A site that mixes nonpolar side chains with charged and polar groups poses two chemical problems: a binder has to shield the former from water while leaving the latter either solvated or paired. The site considered here was a largely helical surface of a glycosyl transferase family 28 protein from Chitinophagaceae, and the binder was a 64-residue miniprotein.

Target sequence: MNVFVTIGSQEPFSRLHHLVDELAPEFPALRFLAQTTGSDSFRGRHIEVLSFIPPVAFKKHLEEADLVIAHAGIGTILNVLELQKPLIVFPRLGRLHETRDDHQVATARAFEKQGYLHVAEDGPQLRAHLEAFLQGRLPPAAPIAPHASPGLLESLSEFIGK

Starting binder sequence: MTIEELVEIARKKVGDKLDPDDIREAFEKLVERGHTPEEIDKKIKSFKSPLELIIFIFEVLASQ

Co-folded model of the target and the binder:
Amino acid sequence: MNVFVTIGSQEPFSRLHHLVDELAPEFPALRFLAQTTGSDSFRGRHIEVLSFIPPVAFKKHLEEADLVIAHAGIGTILNVLELQKPLIVFPRLGRLHETRDDHQVATARAFEKQGYLHVAEDGPQLRAHLEAFLQGRLPPAAPIAPHASPGLLESLSEFIGK
Amino acid sequence: MTIEELVEIARKKVGDKLDPDDIREAFEKLVERGHTPEEIDKKIKSFKSPLELIIFIFEVLASQ
């Protein structure tokens, strides 16, 4: 079963990559493919790493994944939910200086409360979700379908950028 | 129209799904960027579901 791990295109996410690599030997039925940034020298001991993914290849990896592990980027979340894939979100934490503040955590928890995804903030939570997935107990998100199209995000970006 | 009036309008649309302080912060950020409360009101009324408003609030909070 294929697990695609994505962190967005801009910032390294060392804590997530190291946790997944550490957990991978416990889950031999899962094949992990992790996206890194071009500025990141991370090399997995147990997971496959791609340092550059063109947009077409990125979409293909999402489509082929049985499970996605992602940072709390709204664009990524919506893309995964549109494909109706099980989604574990591992947010960057402001207290660890991985992001400016805790808005990623708040975003992730708001979507989780709506039933769209599953949040993991640490290794034990991530392990628990991976175990649930293998047991068939991590369902795909509720459909977002026509209420959150890619056109919505572009419209919001234009309004907010004013 | 006041920011607090906008926060109440948004809160009625999303219920307890968002912290009102996050909603307020988002609207304050938009006003600081030059949006009027009336423009923000028009935008939030254009959304077809509570999910679109939730996405909007977090996109504002994540923006620079």

All structures and binding outcomes came from computation, not measurement. The starting design could not be placed reliably on the target, and each variant was made from the best design so far.

## Variant 1: E59M

For the binder carrying E59M, predicted association with the target was on par with that of the starting design. Exchanging a charge for a nonpolar side chain in helix 4 left the binding mode unresolved, with no contacts to interpret. The mutation was not kept.

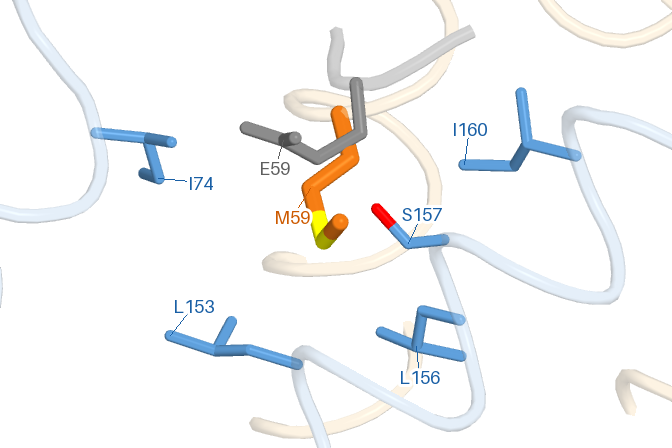
E59M with target Ile74, Leu153, Leu156, Ser157 and Ile160, showing the old side chain in gray, the new one in orange and target residues in blue. Dashes in these pictures mark polar contacts in a single prediction; the text counts only contacts that most of the models share.

## Variant 2: F58S

In models of the complex, the F58S variant bound more favorably than the starting design. The binder now adopted a defined position, with Ser58 in helix 4 hydrogen-bonded to target Thr107. A small hydroxyl side chain plausibly suited this polar partner better than a bulky ring. F58S was carried forward.

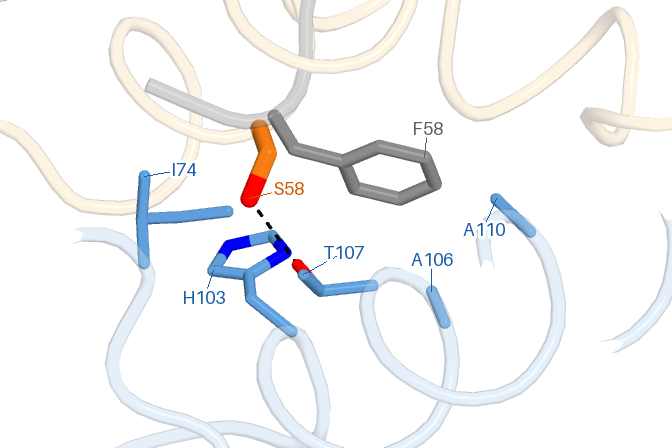
F58S with target Ile74, His103, Ala106, Thr107 and Ala110.

## Variant 3: L18F

With L18F, the binder was predicted to bind worse than the best design so far. Leu18, in a binder loop, had only grazed target Ala110, yet with phenylalanine the complex became uncertain. So slight a contact did not explain the loss, and leucine was retained.

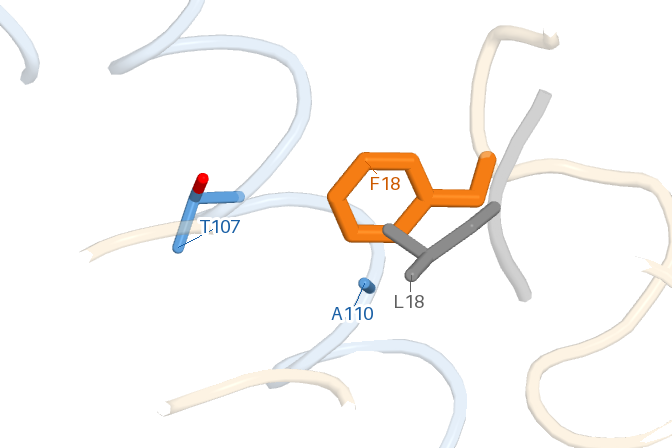
L18F with target Thr107 and Ala110.

## Variant 4: H35K+V60T

In the H35K+V60T variant, predicted recognition of the target improved. Lys35, in a binder loop, preserved the histidine's contact with target Phe159 and its hydrogen bond to that residue's backbone, but did not reach target Lys162. In helix 4, Thr60 met target Ile160 more lightly than valine had, while binder Leu30 gained contact there. Both mutations were kept, although their contributions could not be separated.

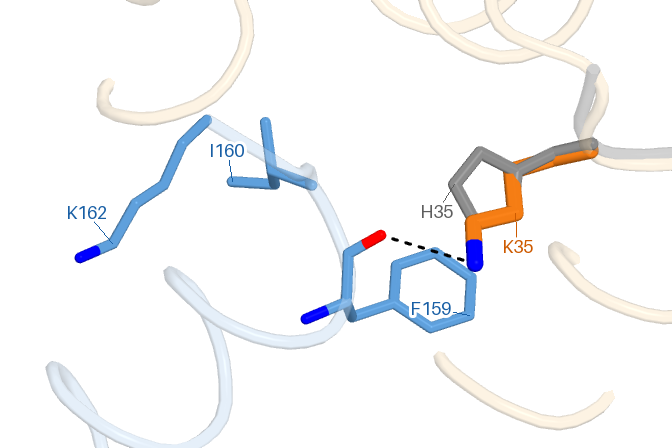
H35K with target Phe159, Ile160 and Lys162.

## Variant 5: D22Y+F56L+E59M

The computed affinity of D22Y+F56L+E59M came out ahead of the best design so far. Tyr22 in helix 2 lay against target Asp102, His103 and Ala106, whereas aspartate had merely brushed Ala106. In helix 4, Leu56 held target Leu156 and Ile160 but gave up Phe159, and position 59 shifted from target Leu153 to Leu156, Ser157 and Ile160.

Elsewhere, binder Glu25 formed a salt bridge with target Arg100 while approaching the like-charged Asp101, and binder Ile54 met target Phe111. Binder Glu52 and Ile55 lost target Ala148 and Leu152, respectively. Removing carboxylates from acidic or nonpolar surroundings may have helped, but no mutation was isolated in this background. All three were carried forward.

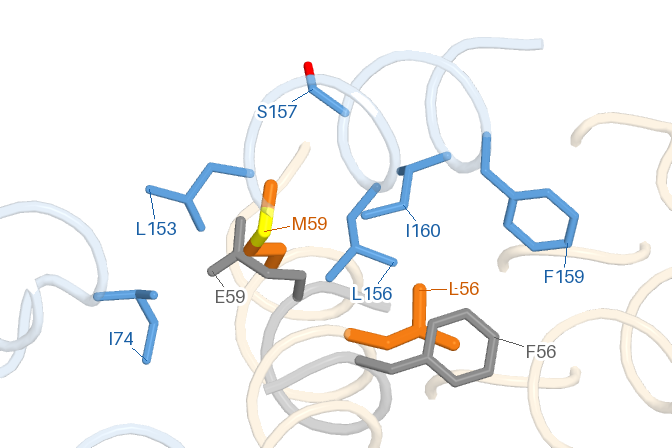
E59M and F56L with target Leu153, Leu156, Ser157, Phe159 and Ile160.

## Variant 6: R33A+K43F

For R33A+K43F, modelled association was disfavored relative to the best design so far. Ala33 in helix 2 lost the arginine's hydrogen bond to the backbone of target Ile160. Phe43 in helix 3 stayed on target Phe159 and traded a hydrogen bond to Ser155 for contact with Leu156. The bond between binder Ser58 and target Thr107 also disappeared. Added packing apparently failed to offset these polar losses, and the pair was discarded.

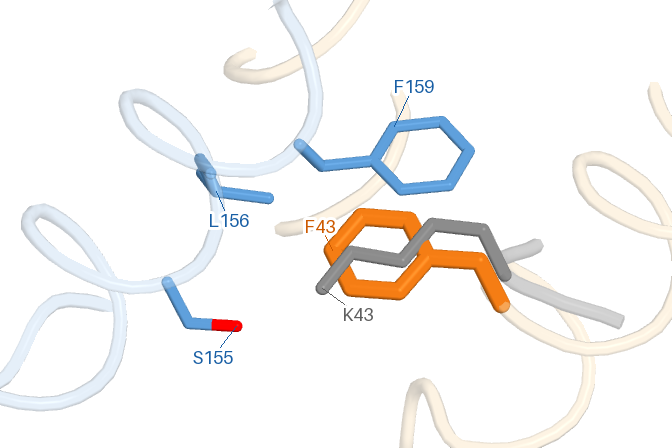
K43F with target Ser155, Leu156 and Phe159.

## Variant 7: K17S

In the modelled complex, the K17S variant bound more favorably than the best design so far. The binder's loop lysine had rested along target Ala110, Lys113 and Gln114; serine kept the Ala110 contact and hydrogen-bonded to Gln114. That bond, or the removal of a positive charge beside Lys113, may have outweighed the loss of the salt bridge from binder Glu25 to target Arg100. K17S was kept.

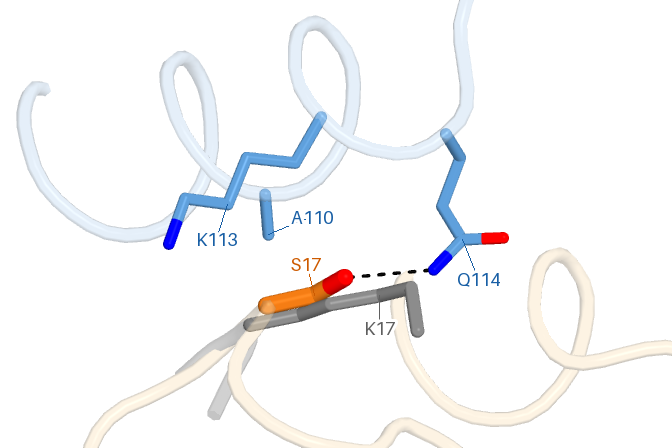
K17S with target Ala110, Lys113 and Gln114.

## Variant 8: I40S

With I40S, the binder was predicted to bind about as well as before. Both side chains at this helix 3 position only skimmed target Phe159, so there was probably little packing to lose. Isoleucine was retained.

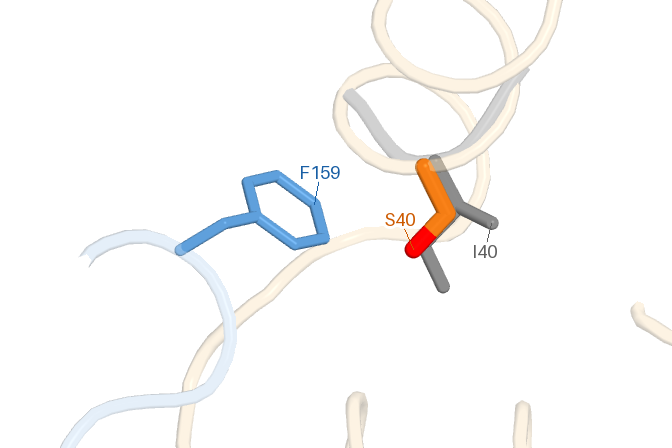
I40S with target Phe159.

## Variant 9: S17Y+R33I+E39F+I55D

In the S17Y+R33I+E39F+I55D variant, predicted recognition was far poorer than in the best design so far, and no reliable complex emerged. The mutations removed the hydrogen-bonding side chains of binder Ser17 and Arg33 and replaced Glu39, a helix 3 residue at the fringe of target Phe159. They also put a charge in helix 4, where Ile55 had contacted target Leu78, Phe111 and Leu156. Burying aspartate there was a plausible cost, though not separable from the others. None was kept.

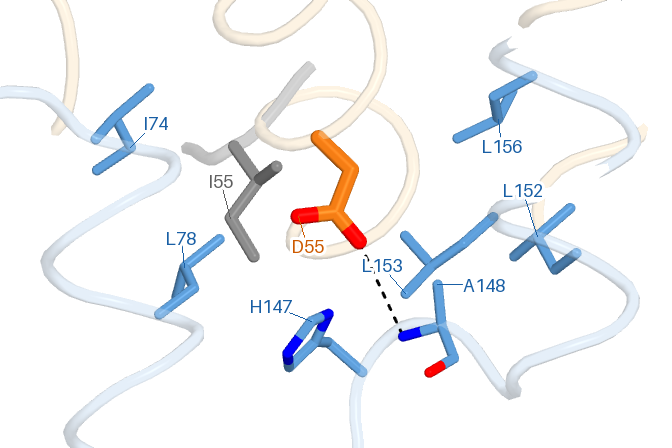
I55D with target Ile74, Leu78, Leu152, Leu153 and Leu156.

## Variant 10: F47H

The computed affinity of F47H fell behind that of the best design so far. Phe47, in a binder loop, had leaned on target Leu156, which histidine scarcely reached, and binder Ile55 lost target Phe111. A new hydrogen bond from binder Ser49 to target His147 seemingly did not compensate for the weaker nonpolar packing. Phenylalanine stayed.

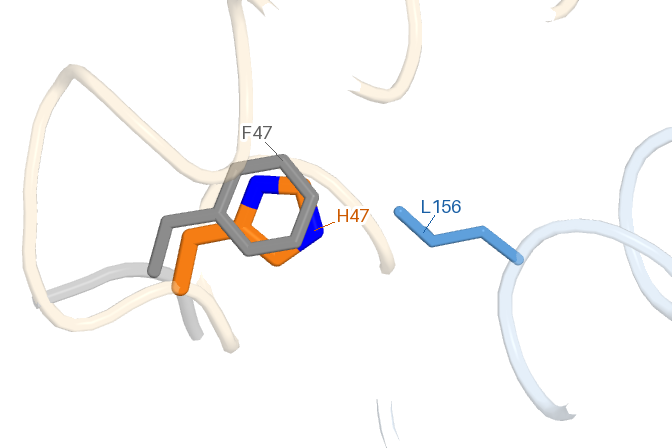
F47H with target Leu156.

## Variant 11: T60V

For the binder carrying the reversion T60V, predicted association matched that of the best design so far. Valine in helix 4 restored fuller contact with target Ile160, binder Ser17 touched target Lys113, and binder Glu25 regained its salt bridge to target Arg100. These additions brought no evident benefit, suggesting that position 60 accepted either similarly shaped side chain. Threonine remained.

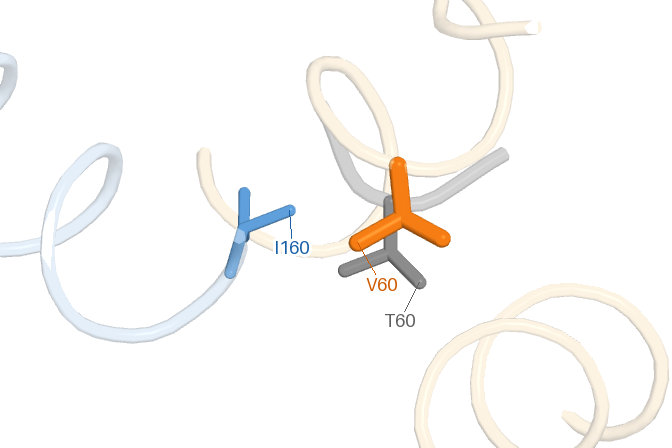
T60V with target Ile160.

## Variant 12: K43F+Q64N

In the models, K43F+Q64N bound about as favorably as the best design so far. Binder Phe43 again exchanged the hydrogen bond to target Ser155 for contact with Leu156, while the binder's terminal residue lost its faint contact with target Arg100. Neither mutation was adopted. The even result hinted that R33A had been the costlier change in variant 6.

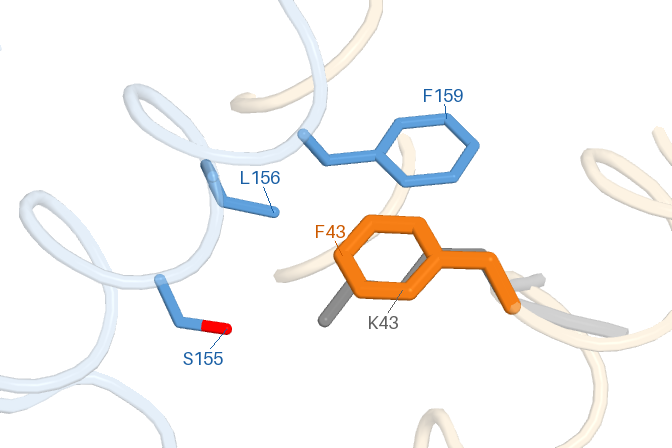
K43F with target Ser155, Leu156 and Phe159.

## Variant 13: S17K+K43I+I55K

With S17K+K43I+I55K, predicted binding ended up far worse, and the binder had no dependable placement. The side chains that had hydrogen-bonded to target Gln114 and Ser155 were gone, and binder position 55, which had faced target Leu78, Phe111 and Leu156, was again charged. Charges of both signs there had now accompanied large losses, consistent with a nonpolar environment, although neither was tested alone. The variant was discarded.

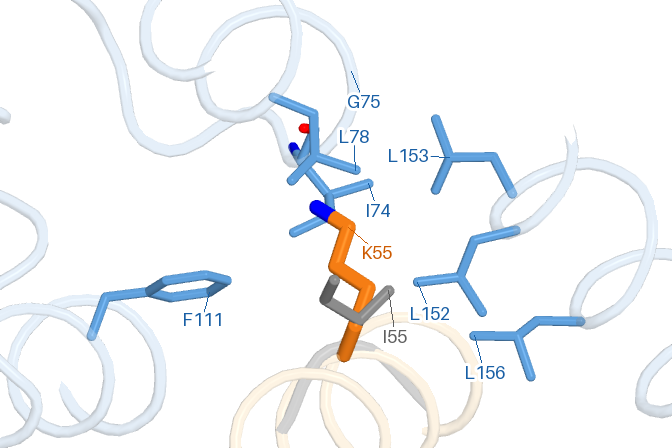
I55K, laid onto the earlier design's pose, with target Ile74, Leu78, Phe111 and Leu156.

## Variant 14: V14I+L18F

In the V14I+L18F variant, predicted recognition improved over the best design so far. Ile14 in helix 1 remained at the margin of target Gln114, and binder Phe18 covered target Ala106, Thr107 and Ala110, as leucine had. Some packing elsewhere was lost, including that of binder Tyr22 on target His103, so the contacts did not explain the gain. Since L18F had been unfavorable in variant 3, its effect may have depended on Ile14 or on the intervening mutations. Both changes were kept.

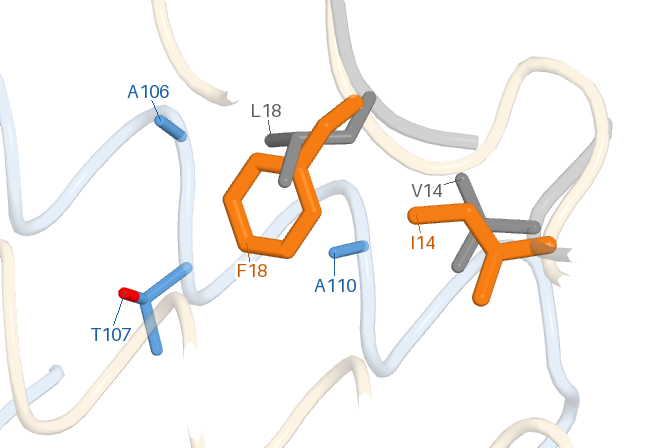
L18F and V14I with target Ala106, Thr107 and Ala110.

## Variant 15: Y22E+I40L

The computed affinity of Y22E+I40L came out even with the best design so far. Glu22 in helix 2 maintained the contact with target Ala106, and Leu40 in helix 3 sat more fully against target Phe159. Binder Ala62 gained target His103, but binder Leu30 and Phe18 lost target Phe159 and Thr107, respectively. Gains and losses may have cancelled, and the pair was not kept.

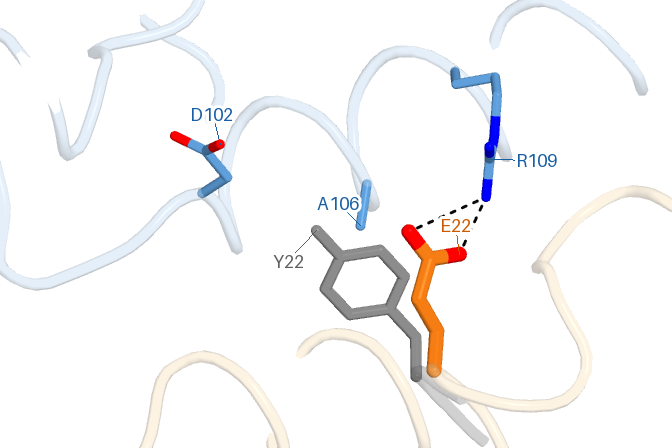
Y22E with target Asp102, Ala106 and Arg109.

## Variant 16: K43F+I54L+I55A+L61M

For K43F+I54L+I55A+L61M, modelled association was favored over the best design so far. Binder Phe43 covered target Leu156 and Phe159, while binder Phe47 left Leu156. In helix 4, Leu54 added target Ala110 and Tyr116 to its position's contacts with Phe111 and Gln114. The smaller Ala55 touched target Ile74 instead of Leu78, Ala148 and Leu156, and binder Leu51 took over Leu78. Binder Met61 preserved a backbone hydrogen bond to target Arg100.

Binder Ile14 also gained a backbone hydrogen bond to target Gln114, and binder Glu25 and Lys29 no longer sat near the like charges of target Asp101 and Arg100. Collective repacking was a reasonable explanation, with no single mutation identifiable as the cause. All four were carried forward.

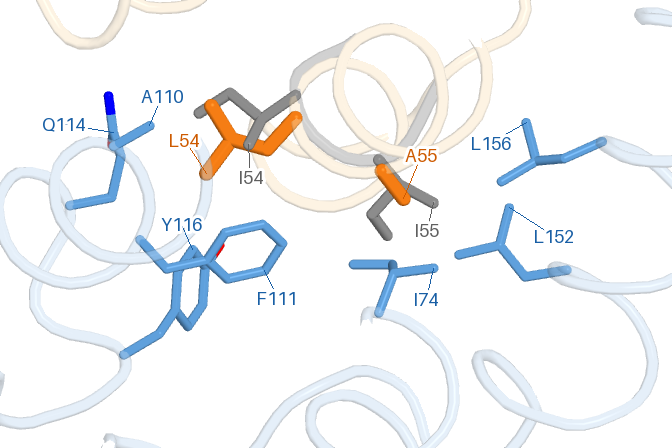
I55A and I54L with target Ile74, Ala110, Phe111, Gln114, Tyr116 and Leu156.

## Variant 17: L51R

In the models, L51R bound far less favorably than the best design so far and lacked a well-defined binding mode. Leu51 in helix 4 had nestled among target Leu78, Phe111, Tyr116 and Ile144, with a backbone hydrogen bond to Tyr116. This nonpolar pocket probably could not accommodate a long, charged side chain. Leucine was retained.

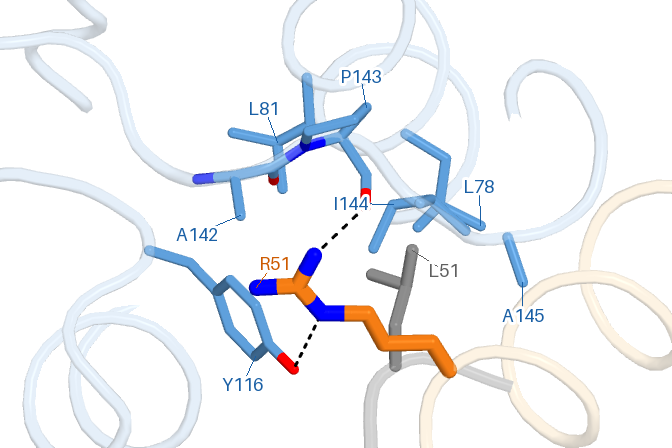
L51R with target Leu78, Leu81, Tyr116 and Ile144.

## Variant 18: S17I+I40E

With S17I+I40E, the binder was predicted to bind far worse. Ile17 in the binder loop still touched target Ala110 and Gln114 but lacked serine's hydrogen bond, and Glu40 in helix 3 set a charge against target Phe159. Binder Ile14 lost its backbone bond to target Gln114, and binder Asp16 lost a salt bridge to target Lys113. Disruption of this polar network, the new charge, or both could have been responsible. Neither mutation was kept.

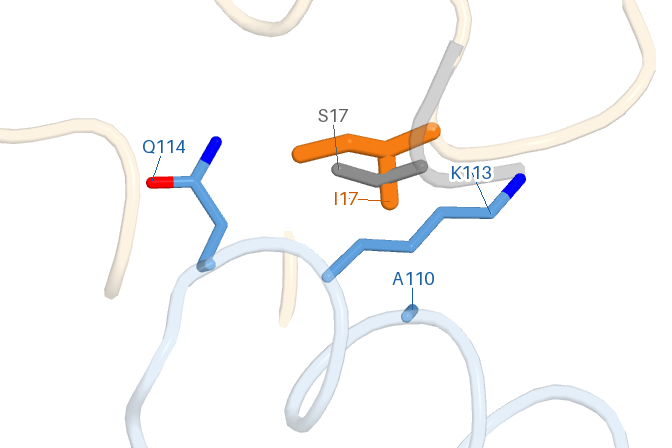
S17I with target Ala110, Lys113 and Gln114.

## Variant 19: K13M+D41F+K45R+Q64N

The computed affinity of K13M+D41F+K45R+Q64N was about level with the best design so far. Position 13 in helix 1 and positions 41 and 45 in helix 3 made no persistent target contact before or after mutation, which probably explained their tolerance. The binder's terminal Asn64 touched target Arg100 more lightly than glutamine had, and binder Ser58 gained target Ile74. The mutations were not adopted.

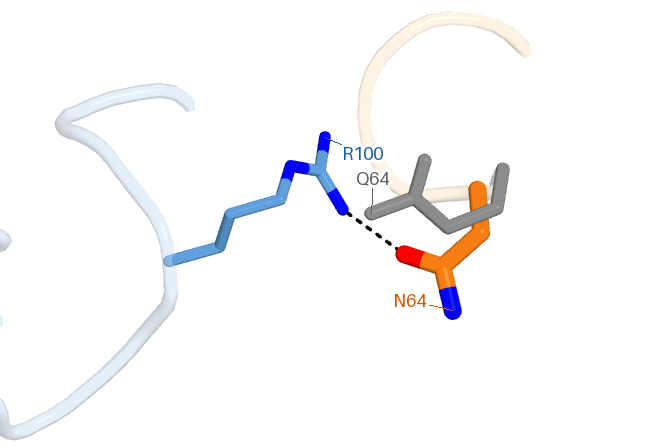
Q64N with target Arg100.

## Final design and target preferences

Variant 16 was the best design overall, with a confidently modelled interface and far better predicted binding than the start.

Final binder sequence: MTIEELVEIARKKIGDSFDPDYIREAFEKLVERGKTPEEIDKFIKSFKSPLELLALISMTMASQ

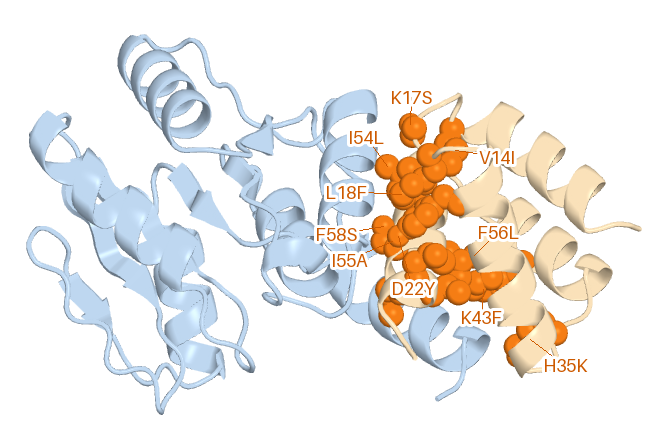
The final complex, with the target in pale blue, the binder in pale orange and side chains that differ from the start as orange spheres.

The predictions favored a nonpolar face on binder helix 4. Leu51 and Leu54 occupied the region around target Phe111 and Tyr116, a small Ala55 met target Ile74, and Leu56 and Met59 covered target Leu156 and Ile160. Binder Leu30, Ile40 and Phe43 extended this surface over target Phe159, while binder Phe18 and Tyr22 lay against target Ala106.

At the target's polar groups, the clearest predicted gains came from small hydroxyl side chains: binder Ser58 for target Thr107 and binder Ser17 for target Gln114. The favored design also paired binder Asp16 with target Lys113, used the long side chains of binder Arg33 and Lys35 to reach the target backbone at Ile160 and Phe159, and engaged target Arg100 through the backbone of binder residues 61 to 63.

The predictions disfavored arginine at binder position 51 and histidine at 47. On the less direct evidence of combined mutations, they also argued against a charge at 55, a large replacement for Ser17, glutamate at 40 and the loss of Arg33. Changes at binder positions 13, 41, 45, 60 and 64, at or beyond the edge of the interface, appeared to make little difference to predicted binding.